# Shaping a nanobody against a Deferribacter AIG2-like protein

The target was a gamma-glutamylcyclotransferase AIG2-like domain-containing protein from Deferribacter, possibly just one domain of it.

Target sequence: MLIDKLFVYGLLKKGYPNYSLIEPYIITSIDAYTFGSLYMINDKHPAYIKSGNNKIEGTLYFISNTKIIFKILDYIEQGYKREVTTVYDKDNNEYLAWIYTYLGNLKDAKLLPEGKFTKKYL

Starting nanobody sequence: EVQLVESGGGLVQAGGSLRLFCAASGFTLGGYWVAWLRQAPGKRREWVALIEQDGDALYADSVKDRFTISRDNAKNTVSLQMNSLKPEDTAIYFCARFLRTEGVLWGQGTQVTVSS

Co-folded model of the target and the binder:
């Protein structure tokens, strides 16, 4: 089955550096969350890890033309793997969505205990 | 100054050809993925083609077999050869290059107009 939803928690959020890459293909978006752990890597980029129980805040995008856009995003997100997870809206409705999960080590990573990446880190 | 500049646009009759160029200044383009996107009047911007660092290319279905994206790292450029042009190819064409943590760098665009 084709998944046409993408959960983003970092640089692809609206107003963040990589948003313009995907903006033409966003049909609509909603505030959403998932569960896991969120870290900062090298004080530059956020990293989602599937393990853990923290509420990770982000945006769920409904995406058109998924073939080309996900090829591009997989290139941009080197060091991450795209995988499916469950995402929830403010009313706790469930969605299946793609997320980019970090594959690197966490030796010097800083946990974001609030589960939220913001522009203050830029 | 770091920038991308598109050139090669213009007016062409349907069935004709144009070659667009995307030239980088202030940085070396060869380390990046580079794409062409286009925006027709009243439409959202759409992906047209992209080329990987290695020269592998991906095309939108609407332009496949008519357009060819190419990379010339010695000249620090990427080009888009557009053949068999149709009126629906009329758009402003933008090039862009990608680096994960530095965001997307866009050119200013070049107009292509295909008359019937």
């Amino acid at each position: 089955m084709l998944i046409d939803k993408l959960f983003v928690y970092g640089l692809l959020k609206k107003g963040y550096p990589n948003y313009s890459l995907i903006e033409p293909y966003i049909i609509t978006s909603i505030d959403a969350y998932t569960f896991g752990s969120l870290y900062m890597i090298n004080d530059k980029h956020p990293a989602y890890i599937k393990s853990g129980n923290n509420k990770i805040e982000g945006t769920l995008y409904f995406i058109s033309n998924t073939k080309i856009i996900f090829k591009i995003l997989d290139y941009i997100e080197q060091g991450y793997k795209r995988e499916v997870t469950t995402v929830y809206d403010k009313d706790n409705n469930e969605y299946l969505a793609w997320i980019y999960t970090y594959l690197g080590n966490l030796k010097d990573a800083k946990l974001l205990p609030e589960g939220k990446f913001t522009k203050k880190y830029l | 100054e770091v920038q991308l500049v598109e050139s090669g646009g213009g007016l062409v009759q349907a069935g004709g050809s144009l070659r667009l160029f995307c030239a980088a200044s202030g940085f070396t383009l060869g380390g990046y993925w580079v794409a062409w996107l286009r925006q027709a009047p009243g439409k959202r911007r759409e992906w047209v083609a992209l080329i990987e660092q290695d020269g592998d290319a991906l095309y939108a279905d609407s332009v496949k077999d008519r357009f060819t994206i190419s990379r010339d790292n010695a000249k620090n450029t990427v080009s888009l050869q557009m053949n068999s042009l149709k009126p629906e190819d009329t758009a402003i064409y933008f090039c862009a290059r990608f680096l994960r943590t530095e965001g997307v760098l866009w050119g200013q665009g070049t107009q292509v107009t295909v008359s019937s």

The site comprised two largely helical stretches of the target, around L21 and Y75, with neighboring loops and the strand residue H45. The binder's framework and all three complementarity-determining regions (CDRs) touched it. Numbering is sequential along each chain and follows no antibody scheme.

Every structure and binding effect described here was computed, not measured. Each variant was built on the best design so far, called the parent.

## The CDRs and the surface around target Y75

The L50G, D56S variant was predicted to bind better than the starting design. Binder L50 had only grazed target I72, and neither G50 nor either residue at position 56 held a steady contact. The benefit may have been indirect: binder W33 now packed on target I72, and binder D61 formed a salt bridge with target K67. This variant became the parent.

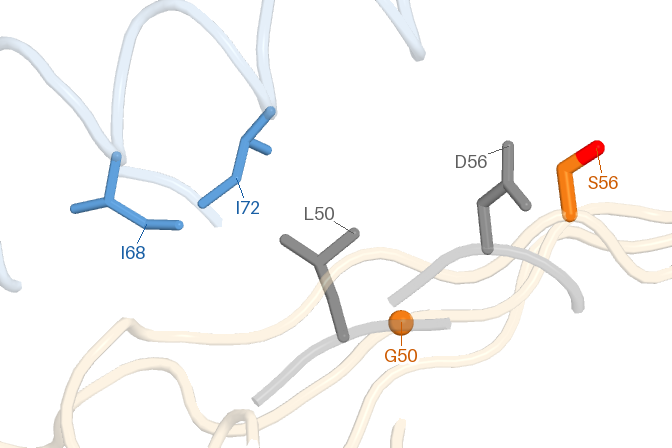
L50G and D56S near target I68 and I72, with old side chains gray, new ones orange and target residues blue. Only one of the repeated predictions is pictured each time, with dashes for its possible hydrogen bonds; a bond that most other predictions lack is treated as absent in the text.

When W33D and L58Y were introduced, predicted binding declined sharply. Binder W33 had rested on target I72, Y75 and I76, and binder L58 on target I68, K71, I72 and Y75. The variant could not be placed reliably and was dropped. A charged aspartate plausibly suited this nonpolar surface poorly, though neither swap was tested alone.

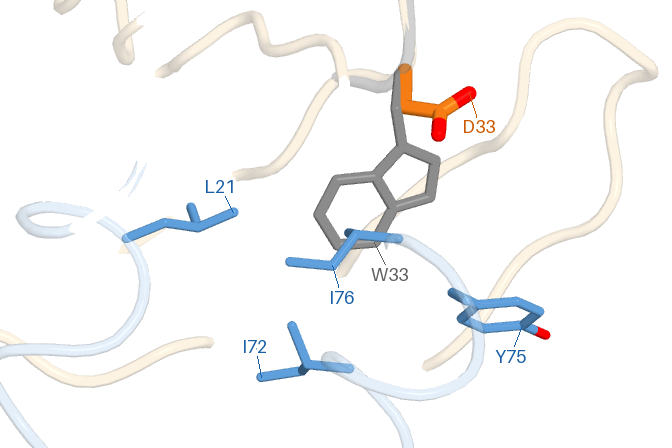
W33D, laid onto the parent's pose, with target L21, I72, Y75 and I76.

Together, L58Y, Y59I and R100I greatly decreased modelled affinity, so the parent stayed. Binder Y58 kept only target K71, and binder I59 lost a marginal contact with target I68. Binder R100 had hydrogen-bonded to target N18 and H45 and packed on H45 and Y80; isoleucine instead lay against target I76 and Q78. Both thinner packing at 58 and lost hydrogen bonds may have contributed.

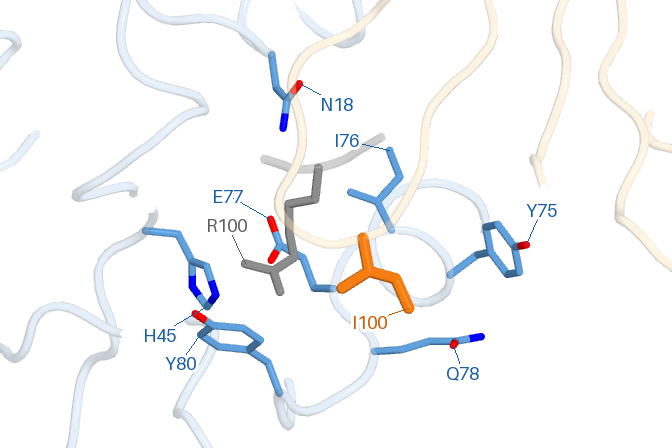
R100I among target N18, H45, I76, Q78 and Y80.

With A57V and G103K, the binder ranked below the parent in predicted binding and was set aside. Position 57 still only brushed target Y75, while position 103 skimmed target P17 but no longer N18. New contacts appeared elsewhere, but binder R44 lost its salt bridge to target E23, and binder W33 and W47 lost target I72 and Y25, respectively, suggesting a shifted fit.

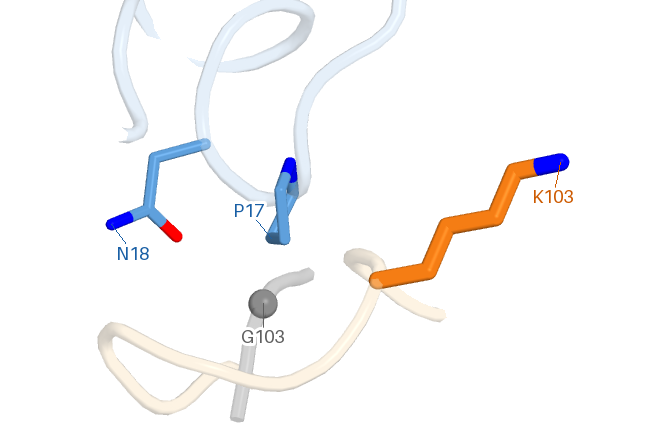
G103K beside target P17 and N18.

## CDR3 between target L21 and H45

The R100N, T101Q variant was predicted to bind far worse and was discarded. In the parent, both binder residues packed on target H45, and R100 also reached target N18 and Y80. No dependable bound arrangement emerged, so new contacts could not explain the loss.

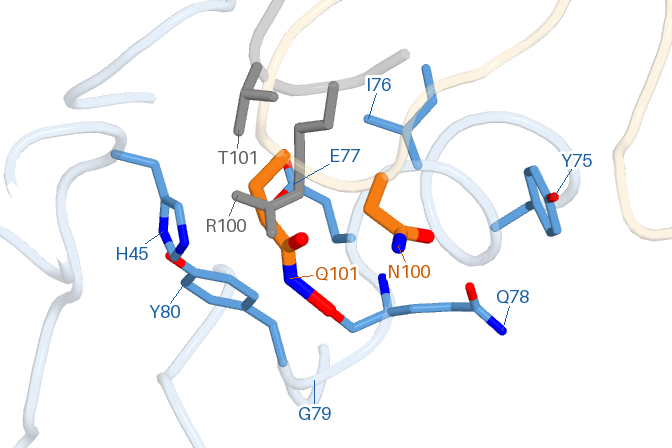
R100N and T101Q with target H45, E77, Q78 and Y80.

When F98W and R100I entered the parent, computed binding declined. Binder W98 packed on target L21 and I76, as phenylalanine had. Binder I100 kept target Y80 but gave up the hydrogen bonds to target N18 and H45. New backbone bonds from binder E52 and S56 to target Y75 apparently did not compensate, and the parent was retained.

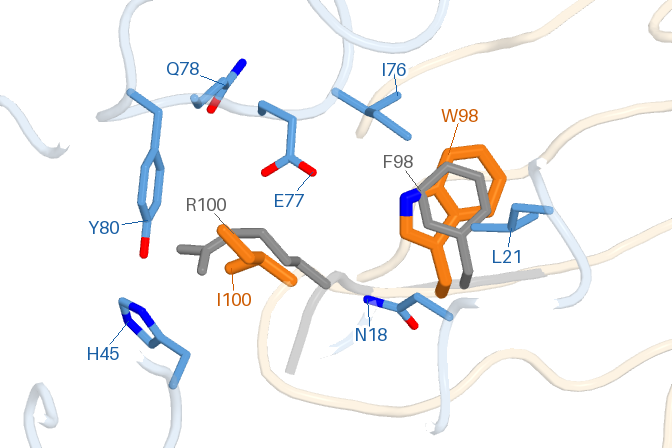
R100I and F98W with target N18, L21, H45, I76 and Y80.

On its own, F98W decreased predicted affinity and was not kept. The larger ring still met target L21 and I76, but binder W33 lost target I72 and binder R100 lost its hydrogen bond to target H45. Extra bulk may have disturbed the neighbors even while preserving the local contacts.

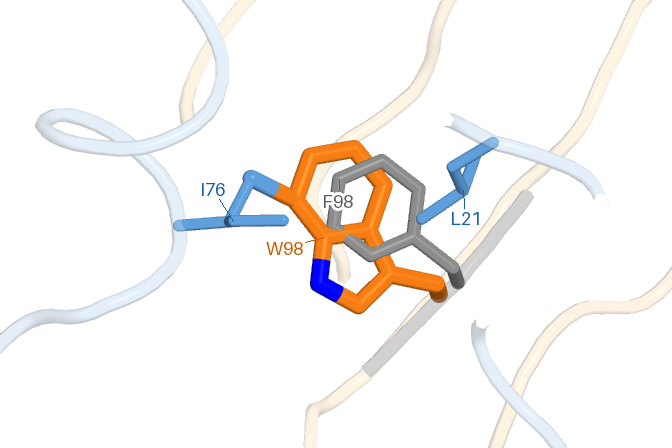
F98W against target L21 and I76.

## CDR2 and its neighbors across the two helices

With G50L and E52R, the binder was predicted to rank above the parent, and it became the new one. Restored binder L50 packed on target Y75, where glycine had offered no steady contact. Binder R52 kept glutamate's packing on that tyrosine, hydrogen-bonded to its backbone and reached target Q78. Arginine can donate a hydrogen bond to a backbone carbonyl, which may have helped, but the two swaps' contributions were not separated.

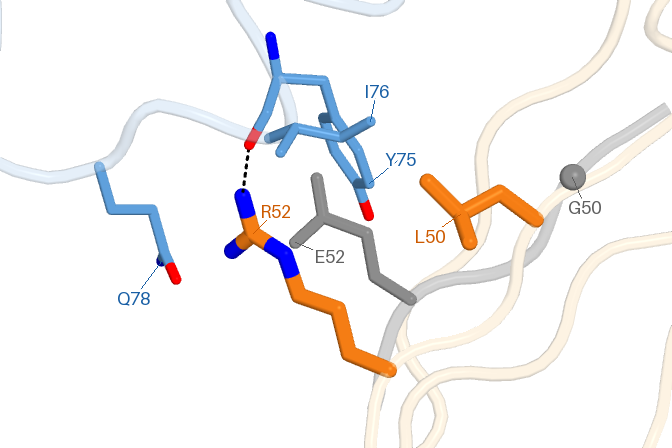
E52R and G50L beside target Y75, I76 and Q78.

The R52N, S56V, V104M variant was expected to bind far worse and was dropped. Binder N52 and V56 still hydrogen-bonded to target Y75, but arginine's reach to target Q78 was gone. Binder M104 added target S20 to valine's contact with target L21, while binder W106 lost its hydrogen bond to that serine. The longer methionine may have crowded this spot.

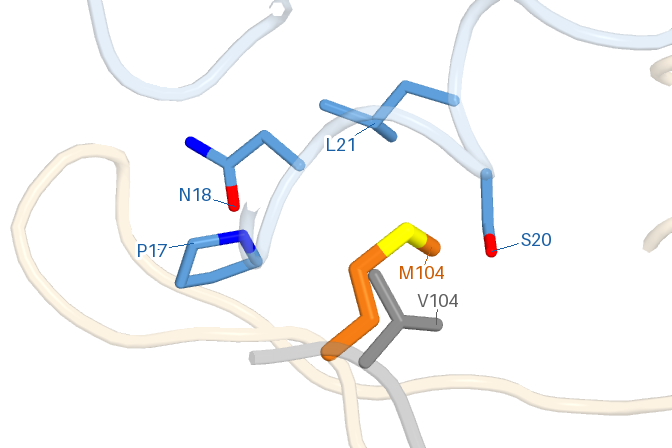
V104M near target P17, N18, S20 and L21.

When W33Q, L50T and T101S were introduced, predicted binding fell steeply, leaving the parent in place. Binder Q33 bonded to the backbone of target I76 but lost tryptophan's packing on target Q78. Binder T50 stayed on target Y75, and binder S101 kept target K44 but lost H45. Binder W47 also left target L21. Smaller side chains may have sacrificed more packing than new polar contacts repaid.

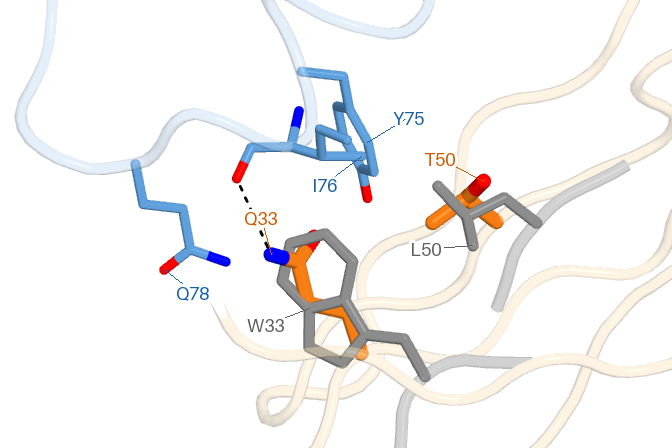
W33Q and L50T with target Y75, I76 and Q78.

Within the binder, R52K and A57T left modelled affinity about the same. Lysine preserved the bond to the backbone of target Y75, though not the packing on target Q78, and binder T57 added a backbone bond to the same tyrosine. Either long, positive side chain seemed acceptable at 52. Neither swap was carried forward.

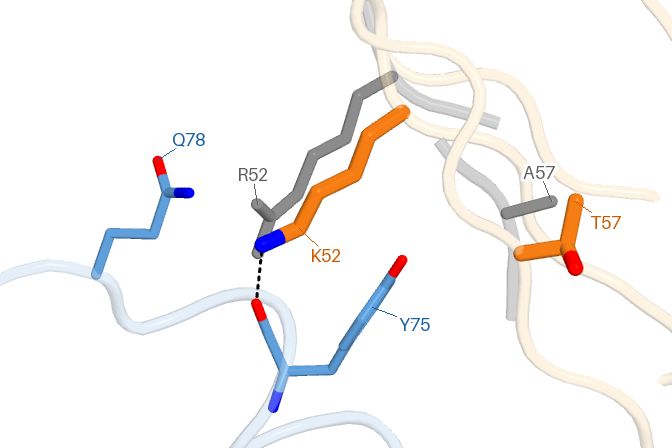
R52K and A57T beside target Y75 and Q78.

## CDR1 and CDR3 around target L21 and I76

With T101V and V104I, the binder ranked far below the parent in predicted binding and was rejected. Binder T101 had packed on target K44 and H45, and binder V104 on target L21. These modest swaps replaced a hydroxyl with a methyl and added one carbon, yet gave no trustworthy complex, leaving the cause unresolved.

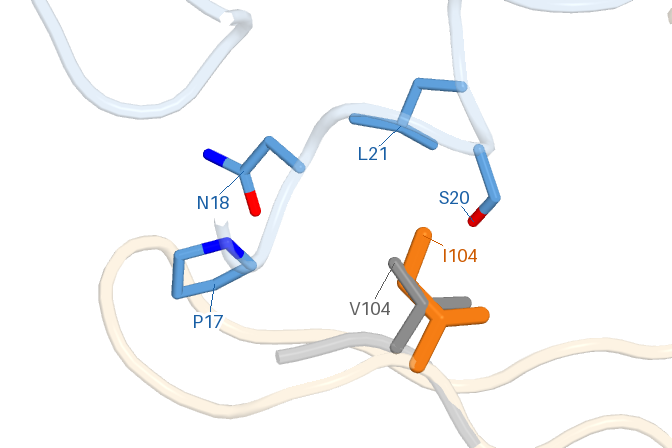
V104I with target P17, N18, S20 and L21.

The W33Y variant was predicted to bind better. Tryptophan had packed on target I76 and Q78; tyrosine kept the I76 packing and hydrogen-bonded to both its backbone and Q78. A ring tipped with a hydroxyl seemed to suit this border between nonpolar and polar surface. Binder L99 also gained a backbone bond to target N18, and binder R100 a salt bridge with target E77. This variant became the parent.

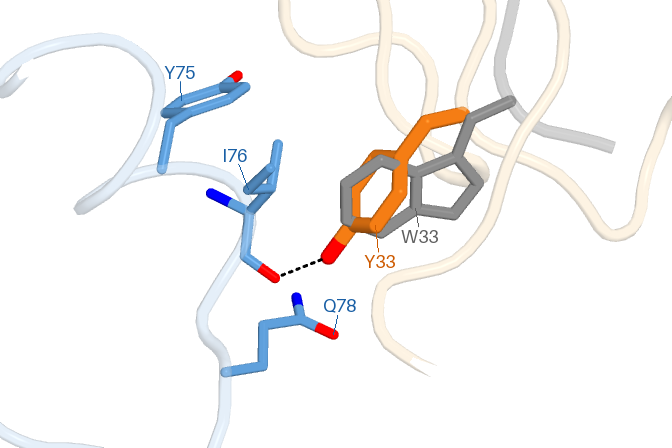
W33Y beside target Y75, I76 and Q78.

When F98E was introduced, computed binding declined drastically, and the swap was discarded. Binder F98 had covered target L21 and I76, whereas the glutamate variant found no convincing placement. Burying a charge against two hydrophobic side chains was probably too costly.

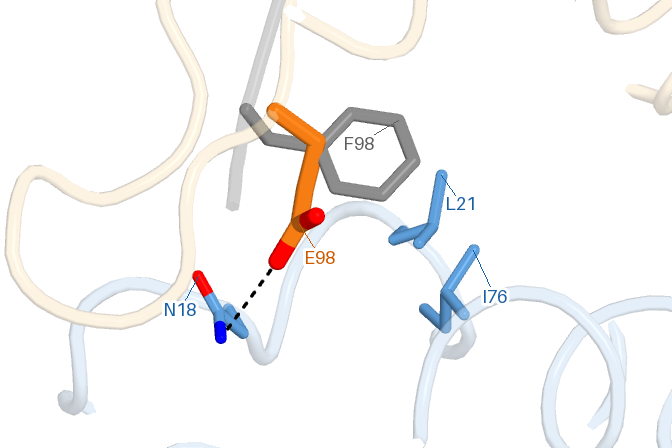
F98E near target N18, L21 and I76.

R100T did not appreciably alter predicted affinity, so the parent stayed. Threonine gave up the salt bridge with target E77 and the contacts with target Y80, but kept the backbone bond to target N18 and packed on target I76 and E77. Arginine's charge and length therefore appeared dispensable.

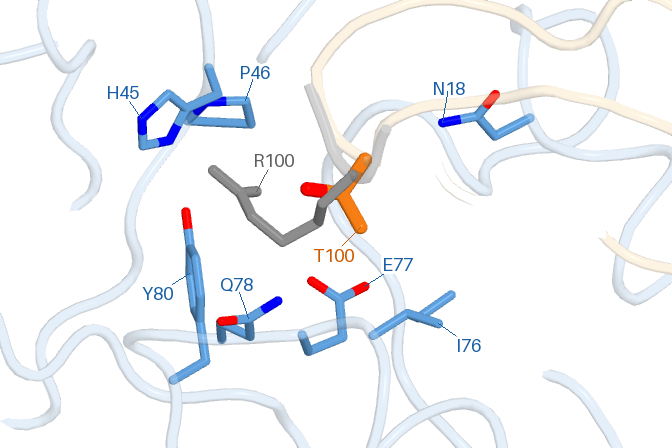
R100T among target N18, I76, E77 and Y80.

With Y33P and L58V, the binder was predicted to rank far below the parent and was not kept. Binder P33 lost tyrosine's hold on target I76 and Q78, while the shorter binder V58 retained target K71 and Y75 but missed I72. Two CDR3 backbone bonds to target N18 also vanished. Reduced packing, perhaps with proline reshaping CDR1, could explain the drop.

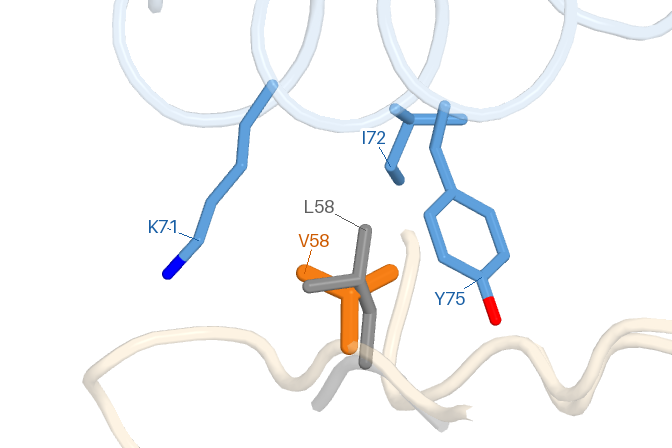
L58V against target K71, I72 and Y75.

The Y33I, L58Y, R100N variant was predicted to bind better and became the parent. Binder I33 packed on target I76 and Q78 without tyrosine's hydrogen bonds, and binder Y58 matched leucine's contacts with target K71, I72 and Y75. Binder N100 traded arginine's salt bridge and its target N18 and Y80 contacts for hydrogen bonds to target E77 and the Q78 backbone. Binder Q53 also bonded to target Q78. No single swap could be credited, but L58Y and R100N had both appeared in much poorer variants, suggesting that their partners mattered.

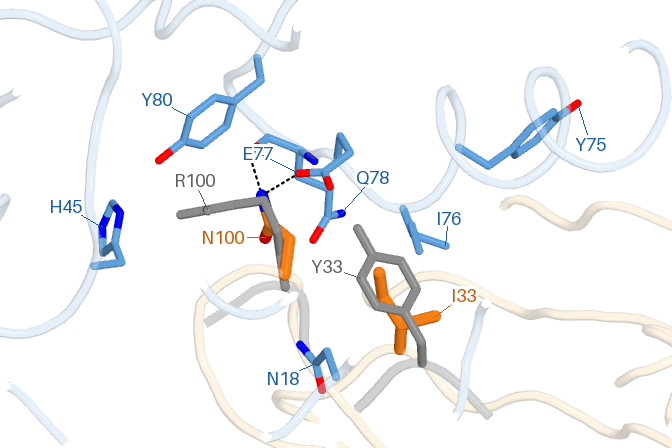
R100N and Y33I with target N18, I76, E77, Q78 and Y80.

## The edges of CDR2 and CDR3

When Q53T, N100M and E102W were introduced, predicted binding declined sharply, and the parent was retained. Binder T53 lost target Q78. Binder M100 gained target L12 and a backbone bond to target N18, but lost asparagine's bonds to target E77 and Q78. Binder W102 packed on target K44, where glutamate had only skirted target L11 and N18. The added nonpolar contact may not have repaid the lost polar bonds.

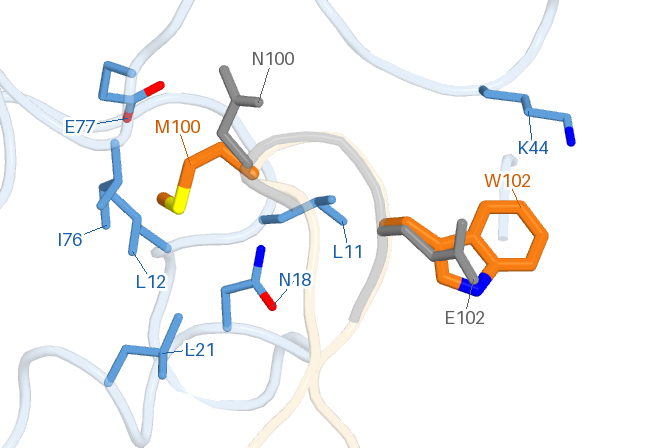
N100M and E102W among target L12, N18, K44, I76 and E77.

Within the binder, L50I, A57D and G103N decreased expected affinity and were not adopted. Binder I50 added target I76 to leucine's contact with target Y75. At two formerly marginal positions, binder D57 made a backbone bond to target Y75 and binder N103 packed on target P17. These added contacts did not explain the decline.

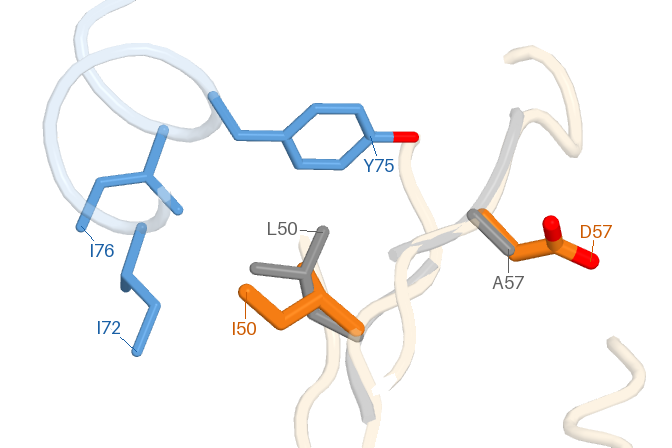
L50I and A57D beside target I72, Y75 and I76.

## The whole interface

The best design was the Y33I, L58Y, R100N variant, predicted to bind far better than the start, with a confidently modelled interface. Its net swaps were W33I, E52R, D56S, L58Y and R100N.

Final sequence: EVQLVESGGGLVQAGGSLRLFCAASGFTLGGYIVAWLRQAPGKRREWVALIRQDGSAYYADSVKDRFTISRDNAKNTVSLQMNSLKPEDTAIYFCARFLNTEGVLWGQGTQVTVSS

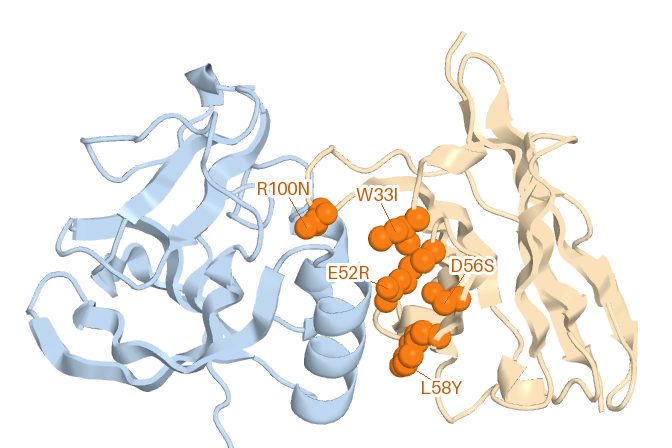
The final complex, with the target pale blue, the binder pale orange and side chains that differ from the start as orange spheres.

The predictions favored hydrophobic cover across both target helices. Binder F98 spanned target L21 and I76, supported by binder W47, V104 and W106 around target L21, while binder R44 and R45 held target P24. The framework positions were never varied. Binder L50, a long positive side chain at 52, and leucine or tyrosine at 58 gathered around target Y75.

At binder position 33, the predictions favored substantial nonpolar surface against target I76: tyrosine outranked tryptophan, and isoleucine worked in combination. At 100 they favored polar side chains near target E77, whether arginine, threonine or, with suitable partners, asparagine. Binder T101 stayed beside target H45.

The clearest swaps to avoid were glutamate or the bulkier tryptophan at binder position 98. Aspartate, glutamine or proline at 33, hydrophobic residues at 100, and every replacement tried at 101, 103 or 104 also accompanied weaker predicted binding, although always alongside other swaps.